Biochemist: Which surface of the target, bacterial S-adenosylhomocysteine hydrolase, does this minibinder cover?

The target sequence is: MKTSKVKQRILDYLSARPDENAFIRSEFNALSKSRSGVDKAIRALVAEGLLVRGGYGVLVRGKVGTLTGAVIPAVPVDQFSREVLQKLGVSYGPNSALRAYNDDRSTQIPVWLAYEIGGSRIVRKIYSGKRMVNYERRGKWVPMSR

The starting binder is: MSLYQRILISLIEILKEDVSDEEKVKRMLRPLLKMAGVSDKKLDEAVEYLFELIKKGSPETRKEIVRQVEENGEEPAEFRELMDFIYSFAQ

The predicted pose of the binder on its target:
Amino acid sequence: MKTSKVKQRILDYLSARPDENAFIRSEFNALSKSRSGVDKAIRALVAEGLLVRGGYGVLVRGKVGTLTGAVIPAVPVDQFSREVLQKLGVSYGPNSALRAYNDDRSTQIPVWLAYEIGGSRIVRKIYSGKRMVNYERRGKWVPMSR
Amino acid sequence: MSLYQRILISLIEILKEDVSDEEKVKRMLRPLLKMAGVSDKKLDEAVEYLFELIKKGSPETRKEIVRQVEENGEEPAEFRELMDFIYSFAQ
């Protein structure tokens, strides 16, 4: 069975970048003039488990989970969310809870995934299942629509 | 504290338990699943399936999950699978 030209170009793009786990949809723009052709190829890769959706315009390498057999992101959301923010050019740092823990002002390990983004206007929706990335802008929580 | 974080903490406490104490572990699973939004109709089934899934993992795997989550704030693959499974019943 022949893979579509667009799908193969996406596969080649992924293979050329073995150290990257998350990809922004716009990275694929140069691979075809057809937006619908790219989107169809992405849907096929997601259906095959080679990619998993990890946010708005965010694709993540998939792997088969050894416990359930379901396809999950190959790396946790804390790792792939940092890749996404770097690709978007967002300067990010620890949020207020993580700073308190790192400064020994709190003994509770913060498990809430959040980033301080300073004055950045970009608030990309990034998630793995029900775990969603949250943002602080200059120390204040940014409301996230669903 | 987010709902996800509350469920995560509850699951970690359950993973510390000895799965041979089946009735105790199942009693702890019920409120976790209710908190996640599992309907009363599905609750007994969800408890049974989640217990079997936890039991399928080795004791060493459960200890490593607890260590990674509590010490490093990380979510290993098996833990992410358990969280995803919990939410599959809440739909």
């Amino acid at each position: 069975m022949k893979t579509s030209k667009v799908k193969q170009r996406i596969l080649d793009y992924l293979s050329a970048r073995p150290d990257e786990n998350a990809f922004i949809r716009s990275e694929f723009n140069a691979l075809s003039k057809s937006r619908s052709g790219v989107d169809k190829a992405i849907r096929a890769l997601v259906a095959e488990g080679l990619l998993v959706r990890g946010g708005y315009g965010v694709l993540v390498r998939g792997k088969v989970g050894t416990l359930t057999g379901a396809v999950i992101p190959a790396v946790p959301v804390d790792q792939f969310s940092r890749e996404v923010l770097q690709k978007l050019g967002v300067s990010y740092g620890p949020n207020s809870a993580l700073r308190a823990y790192n400064d020994d002002r709190s003994t509770q390990i913060p498990v809430w995934l959040a980033y301080e983004i300073g004055g950045s206007r970009i608030v990309r929706k990034i998630y793995s299942g029900k775990r969603m990335v949250n943002y602080e802008r200059r120390g204040k929580w940014v409301p996230m629509s669903r | 504290m987010s709902l996800y974080q509350r469920i995560l903490i509850s699951l970690i406490e359950i993973l510390k338990e000895d799965v041979s104490d089946e009735e105790k572990v199942k009693r702890m699973l019920r409120p976790l699943l209710k908190m996640a939004g599992v309907s009363d109709k599905k609750l007994d089934e969800a408890v049974e399936y989640l217990f079997e899934l936890i039991k399928k993992g080795s004791p060493e795997t459960r200890k490593e999950i607890v260590r990674q989550v509590e010490e490093n704030g990380e979510e290993p693959a098996e833990f992410r699978e358990l969280m995803d499974f919990i939410y599959s019943f809440a739909q």

Structural biologist: Mostly loops and the strands beside them. The binder's third and fifth helices meet the target stretch from Lys63 to Pro76. Its first helix reaches target Val111, and several of its side chains lie against target Lys130 and Arg131. Every verdict on binding comes from a predicted interface, so structures and outcomes alike are computed, not measured. Each swap is made in the best binder so far, the parent, and judged against it.

Biochemist: How would binding shift if the binder took on R80I?

Structural biologist: Binder Arg80, in helix 5, hydrogen-bonds to the backbone of target Pro73 and rests on Pro76, close to the like charge of Lys63. Binding would likely weaken. The variant has no reliably predicted pose, perhaps because isoleucine's side chain cannot donate that hydrogen bond.

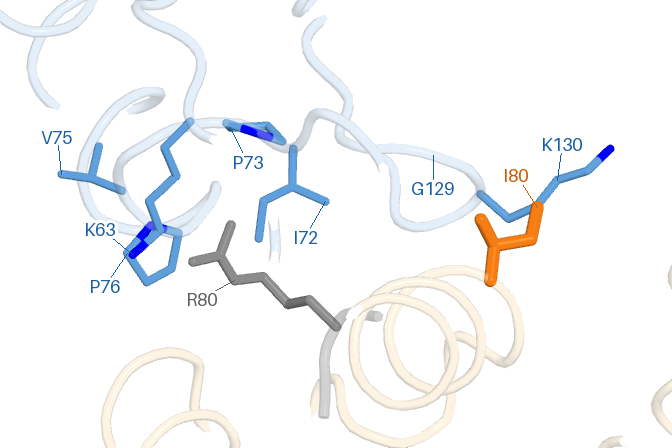
R80I laid onto the parent's pose, with the old side chain gray, the new one orange and target residues, including Lys63, Pro73 and Pro76, blue. Each close-up shows one of several predicted models, with close polar atoms joined by dashes; the description keeps to bonds found in a majority of the models.

Biochemist: Does the R80W variant still hold onto the target as well as before?

Structural biologist: This replaces the same arginine beside target Pro73 and Pro76, and the predicted hold is far weaker. No convincing arrangement emerges. A rigid ring, however large, probably cannot mimic arginine's flexible reach to the backbone.

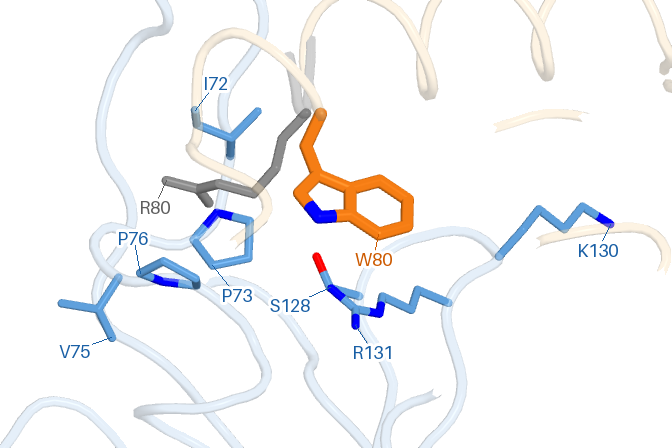
R80W laid onto the parent's pose, near target Pro73, Val75 and Pro76.

Biochemist: True or false: E81P would boost affinity.

Structural biologist: Binder Glu81, in helix 5, nestles against target Gly65, Leu67, Thr68 and Ile72. It hydrogen-bonds to the backbone of Thr66, Leu67 and Thr68, and to the Thr68 side chain. False; predicted affinity drops sharply, leaving the pose uncertain. Proline cannot replace those bonds and may also distort the helix.

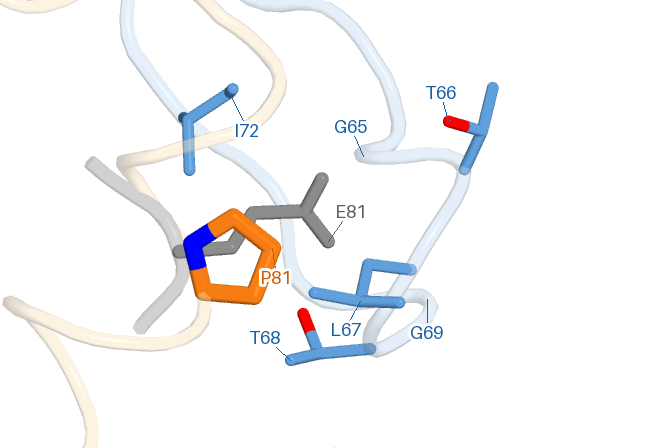
E81P laid onto the parent's pose, beside target Thr66, Leu67 and Thr68.

Biochemist: What consequence does Q5W have for binding?

Structural biologist: Binder Gln5, in helix 1, leans on target Val111. Modelled binding becomes much weaker, and the binder cannot be placed with confidence. Tryptophan may be too bulky for the space that glutamine occupies.

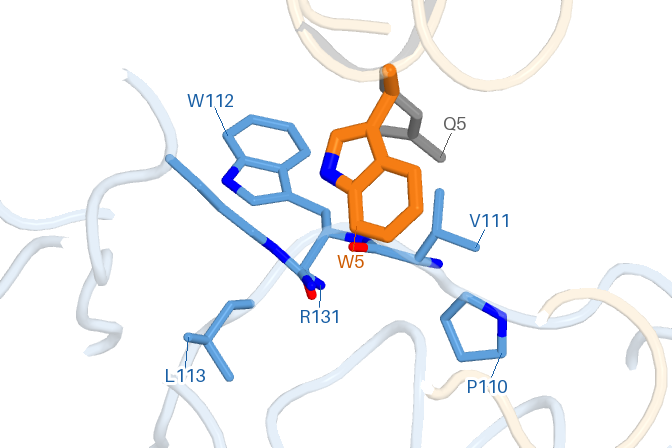
Q5W laid onto the parent's pose, near target Val111 and Trp112.

Biochemist: With Y87D, does the binder become less sticky toward the target?

Structural biologist: Binder Tyr87, in helix 5, lies against target Lys130. Yes, it is predicted to be less sticky, with no dependable pose. Aspartate might seem a natural partner for lysine, but a ring against lysine's hydrocarbon stem may be worth more than an opposite charge.

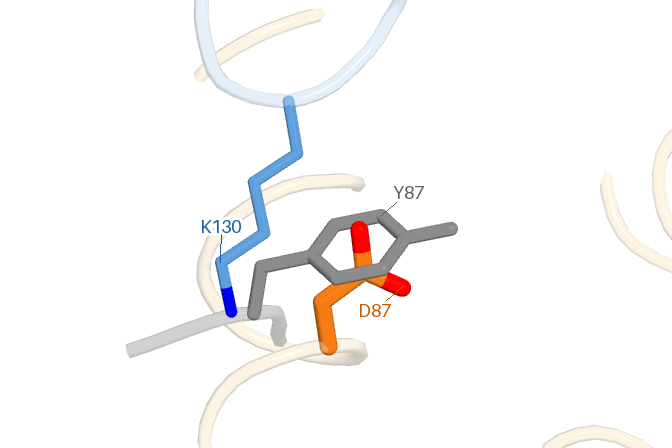
Y87D with target Lys130.

Biochemist: Is Y4D deleterious to binding?

Structural biologist: Binder Tyr4, in helix 1, rests against target Arg131. Yes, the prediction is strongly deleterious. There is no trustworthy pose to inspect, but aspartate may be too short to replace the tyrosine's contact.

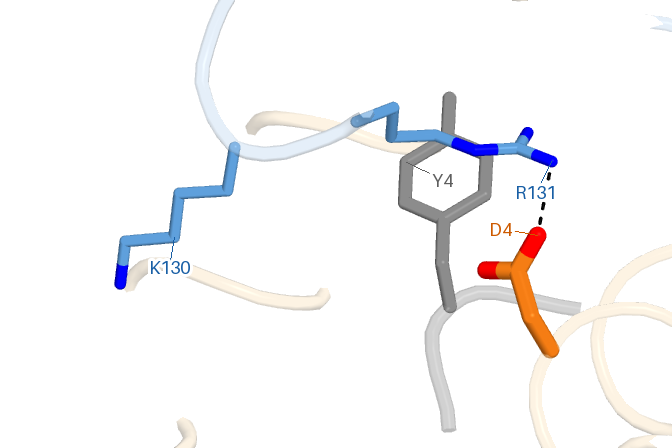
Y4D with target Lys130 and Arg131.

Biochemist: How would binding shift with G57I?

Structural biologist: Binder Gly57, in a loop after helix 3, only grazes target Leu67. Binding is predicted to strengthen. Ile57 settles against that leucine, probably burying hydrophobic surface that glycine, with no side chain, leaves exposed. The G57I variant becomes the parent.

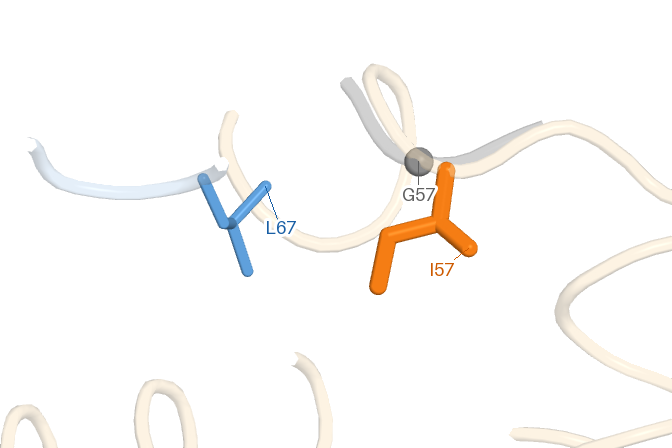
G57I with target Leu67.

Biochemist: Does this parent hold on as well with Y4E?

Structural biologist: Here binder Tyr4 touches both Lys130 and Arg131 of the target. Yes, it is expected to hold about as well. Glu4 forms a salt bridge with target Arg131 and contacts Trp112. Binder Tyr87 gains packing against target Arg131, while binder Gln5 and Glu75 lose theirs against target Trp112 and Arg131, respectively. Gains and losses seem to cancel. Glutamate's extra reach may explain the contrast with aspartate, although the parents differ too. The parent keeps Tyr4.

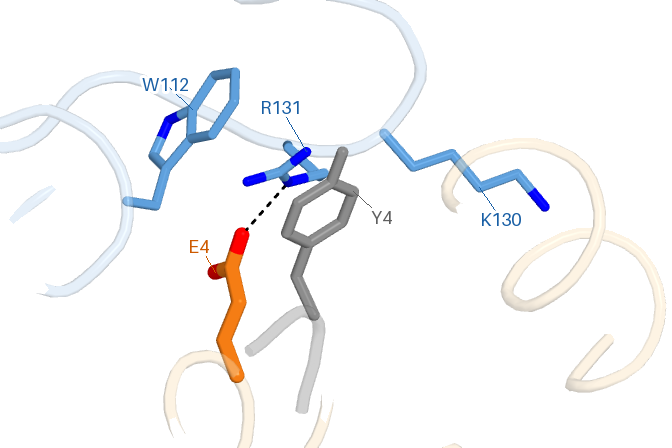
Y4E with target Trp112, Lys130 and Arg131.

Biochemist: True or false: L53A would raise affinity.

Structural biologist: Binder Leu53, in helix 3, presses against target Leu67 and Thr68. False; computed affinity falls steeply, and no clear pose remains. Alanine is probably too small to cover that part of the target loop.

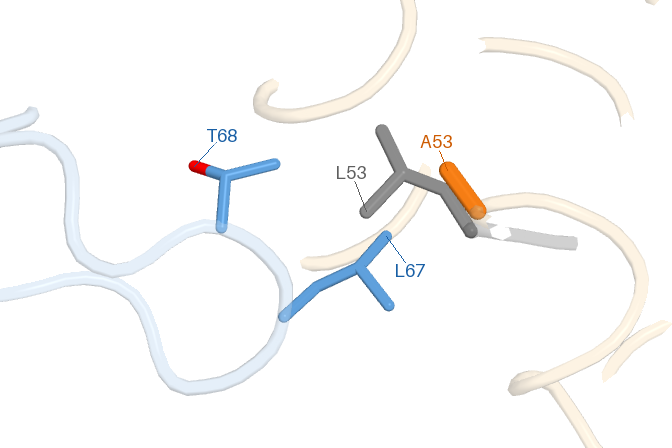
L53A with target Leu67 and Thr68.

Biochemist: What does E81R do to binding?

Structural biologist: Binder Glu81 still makes its hydrogen bonds to target Thr66, Leu67 and Thr68 in this parent. Predicted binding becomes far weaker, without a credible pose. Backbone NH groups suit an acceptor such as carboxylate, so arginine, a larger donor, is probably mismatched.

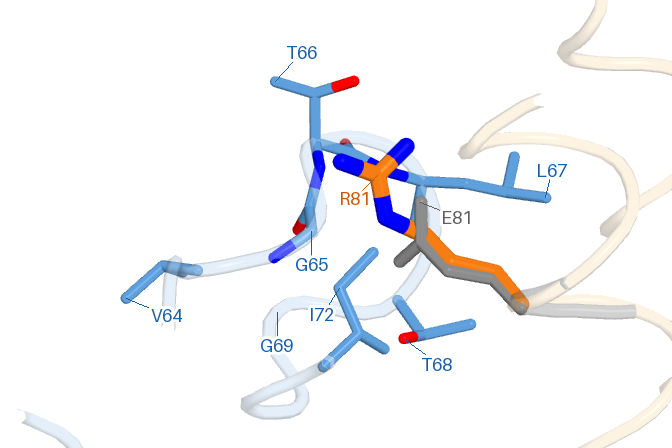
E81R laid onto the parent's pose, beside target Thr66, Leu67, Thr68 and Ile72.

Biochemist: And with E81K, is the binder less sticky?

Structural biologist: That removes the same glutamate from the target loop around Leu67. Yes, it is modelled as much less sticky, and its placement is unresolved. Lysine suits a helix but cannot accept hydrogen bonds at its charged tip. The missing carboxylate is the likeliest common cause for proline, arginine and lysine.

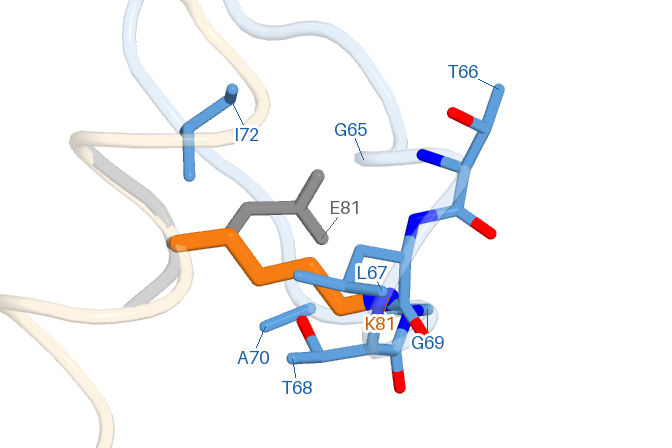
E81K laid onto the parent's pose, beside target Thr66, Leu67 and Thr68.

Biochemist: Is R80M deleterious?

Structural biologist: Binder Arg80 bonds to the target's Pro73 backbone and touches Pro76, with Lys63 nearby. Yes, severely so in the prediction, which gives no firm pose. Methionine is long and flexible and avoids repelling the lysine, yet that apparently cannot make up for losing arginine's polar tip.

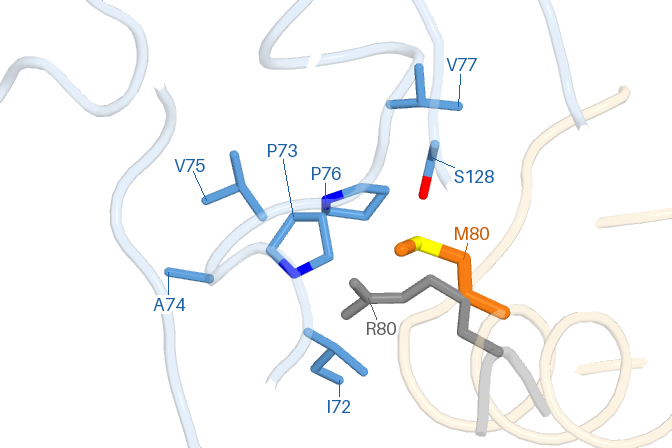
R80M with target Pro73, Val75 and Pro76.

Biochemist: How would binding change if the binder took on L8Q?

Structural biologist: Binder Leu8, in helix 1, touches target Val111 in the starting design but has no consistent target contact in this parent. Binding is expected to strengthen. Gln8 merely brushes target Val111 and Arg131, so the contacts do not explain the gain, though a polar group may suit this rim. L8Q joins G57I in the parent.

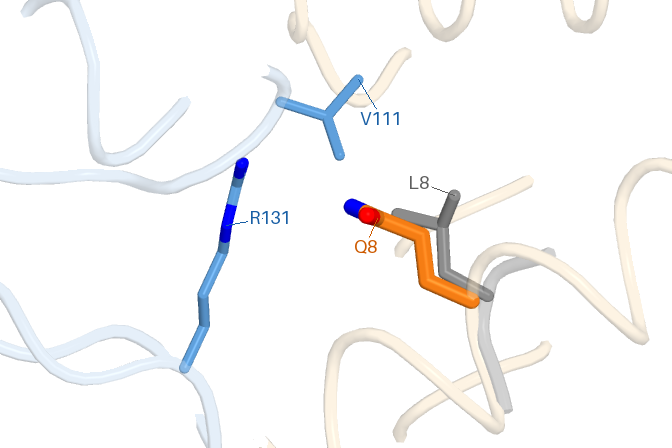
L8Q with target Val111 and Arg131.

Biochemist: Does the R80S variant hold on as well as that parent?

Structural biologist: The binder's arginine again starts out against target Pro73 and Pro76. No, the predicted hold is far poorer, with no well-defined pose. Serine can donate a hydrogen bond, but it presumably falls well short of the target backbone.

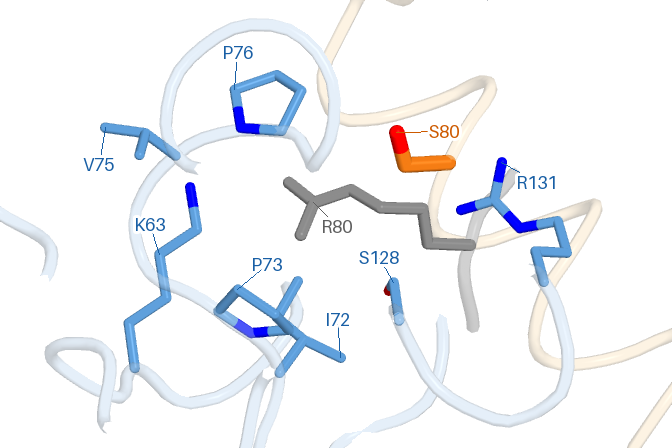
R80S with target Lys63, Pro73 and Pro76.

Biochemist: True or false: F85V would boost affinity.

Structural biologist: Binder Phe85, in helix 5, makes no lasting contact with the target. True, predicted affinity goes up. Val85 only skims target Thr68, too little to account for the result. The smaller side chain might let neighbouring binder residues settle better, but that is conjecture. The parent now carries G57I+L8Q+F85V.

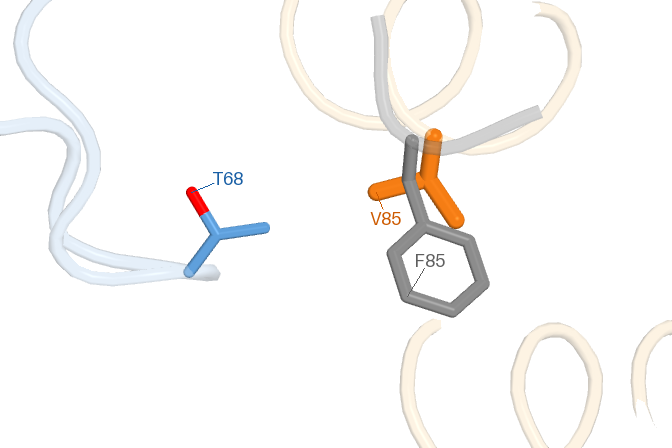
F85V with target Thr68.

Biochemist: What consequence does Y87D have in this parent?

Structural biologist: Binder Tyr87 still lies along target Lys130. Modelled binding becomes weaker, as before. Asp87 scarcely reaches the lysine, and binder Tyr4 and Glu75 lose their packing against target Lys130 and Arg131, respectively. This suggests that the ring also steadies the contacts around it.

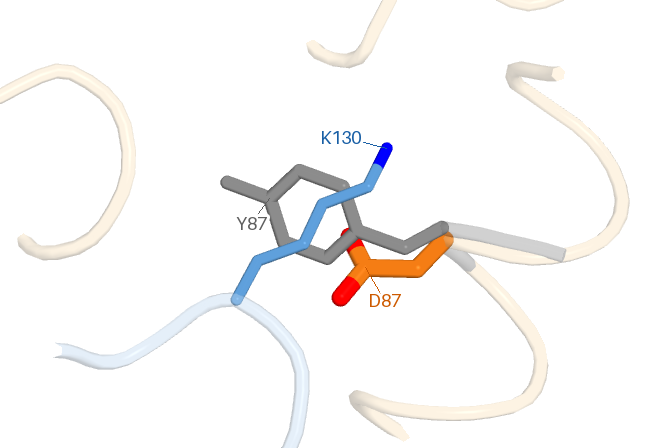
Y87D with target Lys130.

Biochemist: Does L53F make the binder less sticky?

Structural biologist: Binder Leu53 covers target Leu67 and Thr68. No, the variant is predicted to be about equally sticky. Phe53 touches the same pair. Taken with alanine, this suggests that the position needs enough hydrophobic bulk, with little reward for more. Leu53 stays.

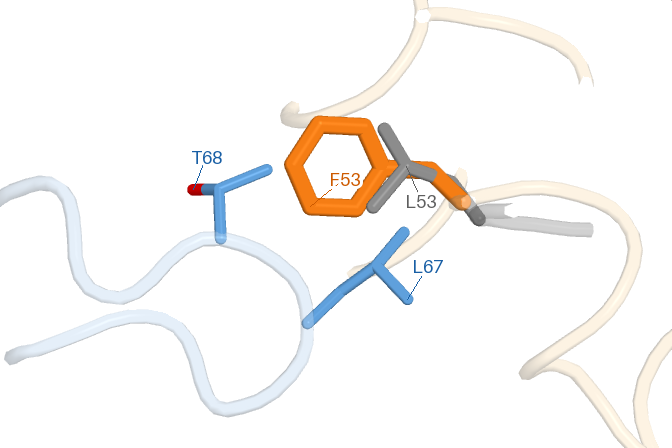
L53F with target Leu67 and Thr68.

Biochemist: Is A77W deleterious to binding?

Structural biologist: Binder Ala77, in helix 5, makes only glancing contact with target Lys63 and Ile72. Yes, it is computed to be highly deleterious. Trp77 lies against target Lys63, Gly65, Ile72 and Ala74 and hydrogen-bonds to the Val64 backbone, but the binder shifts. Binder Glu81 gains a bond to the target's Thr66 backbone, and binder Asp84 and Tyr87 pick up target Ile72 and Arg131, respectively. Meanwhile binder Tyr4, Gln5 and Glu75 lose their respective packing against target Lys130, Val111 and Arg131. The big ring probably levers the binder out of a better overall fit.

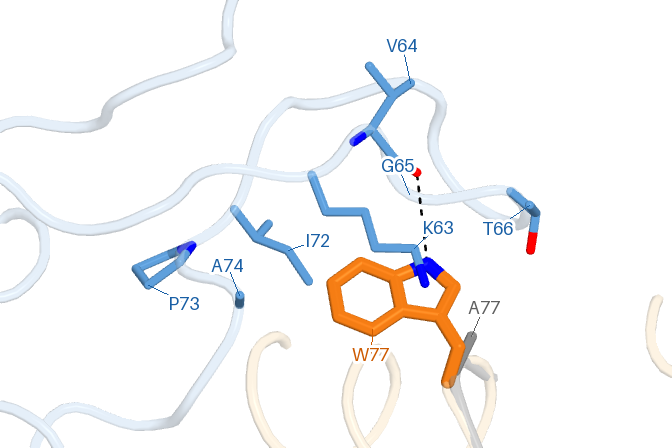
A77W with the parent laid onto the new pose, near target Lys63, Val64, Gly65, Ile72 and Ala74.

Biochemist: Which design ranks highest overall?

Structural biologist: The one with L8Q+G57I+F85V. Its predicted binding is far better than that of the start, and its interface is modelled with confidence.

Its sequence is: MSLYQRIQISLIEILKEDVSDEEKVKRMLRPLLKMAGVSDKKLDEAVEYLFELIKKISPETRKEIVRQVEENGEEPAEFRELMDVIYSFAQ

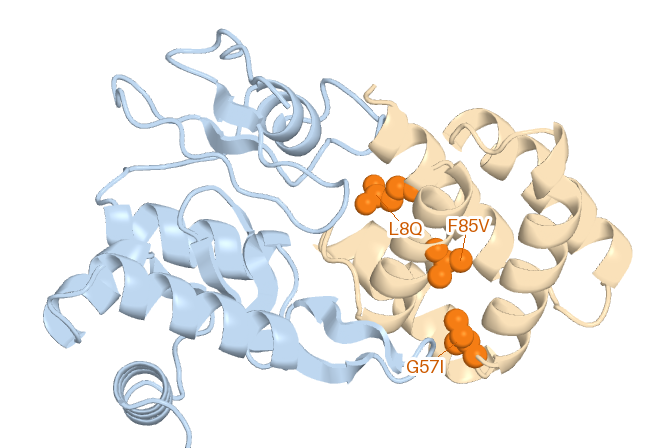
The whole final complex, with the target pale blue, the binder pale orange and the side chains of L8Q+G57I+F85V as orange spheres.

Biochemist: So what does this target want from a binder?

Structural biologist: The predictions favor two polar anchors on binder helix 5: Glu81, accepting hydrogen bonds from the target loop at Leu67 and Thr68, and Arg80, reaching the backbone of target Pro73. Around target Leu67 they favor hydrophobic cover, with leucine or phenylalanine at binder position 53 and isoleucine at 57, alongside binder Leu82.

Against target Lys130 and Arg131, the favored design offers Tyr87, a salt bridge from Glu75, and Tyr4, where glutamate does about as well. Binder Gln5 covers target Val111. At the binder's margins, Gln8 and Val85 are preferred, for reasons the contacts leave unclear.

The predictions argue against replacing either anchor, shrinking binder position 53 to alanine, putting aspartate at 4 or 87, or placing tryptophan at 5 or 77. An opposite charge seems useful only if it reaches its partner, and added bulk only if it leaves the rest of the interface in place.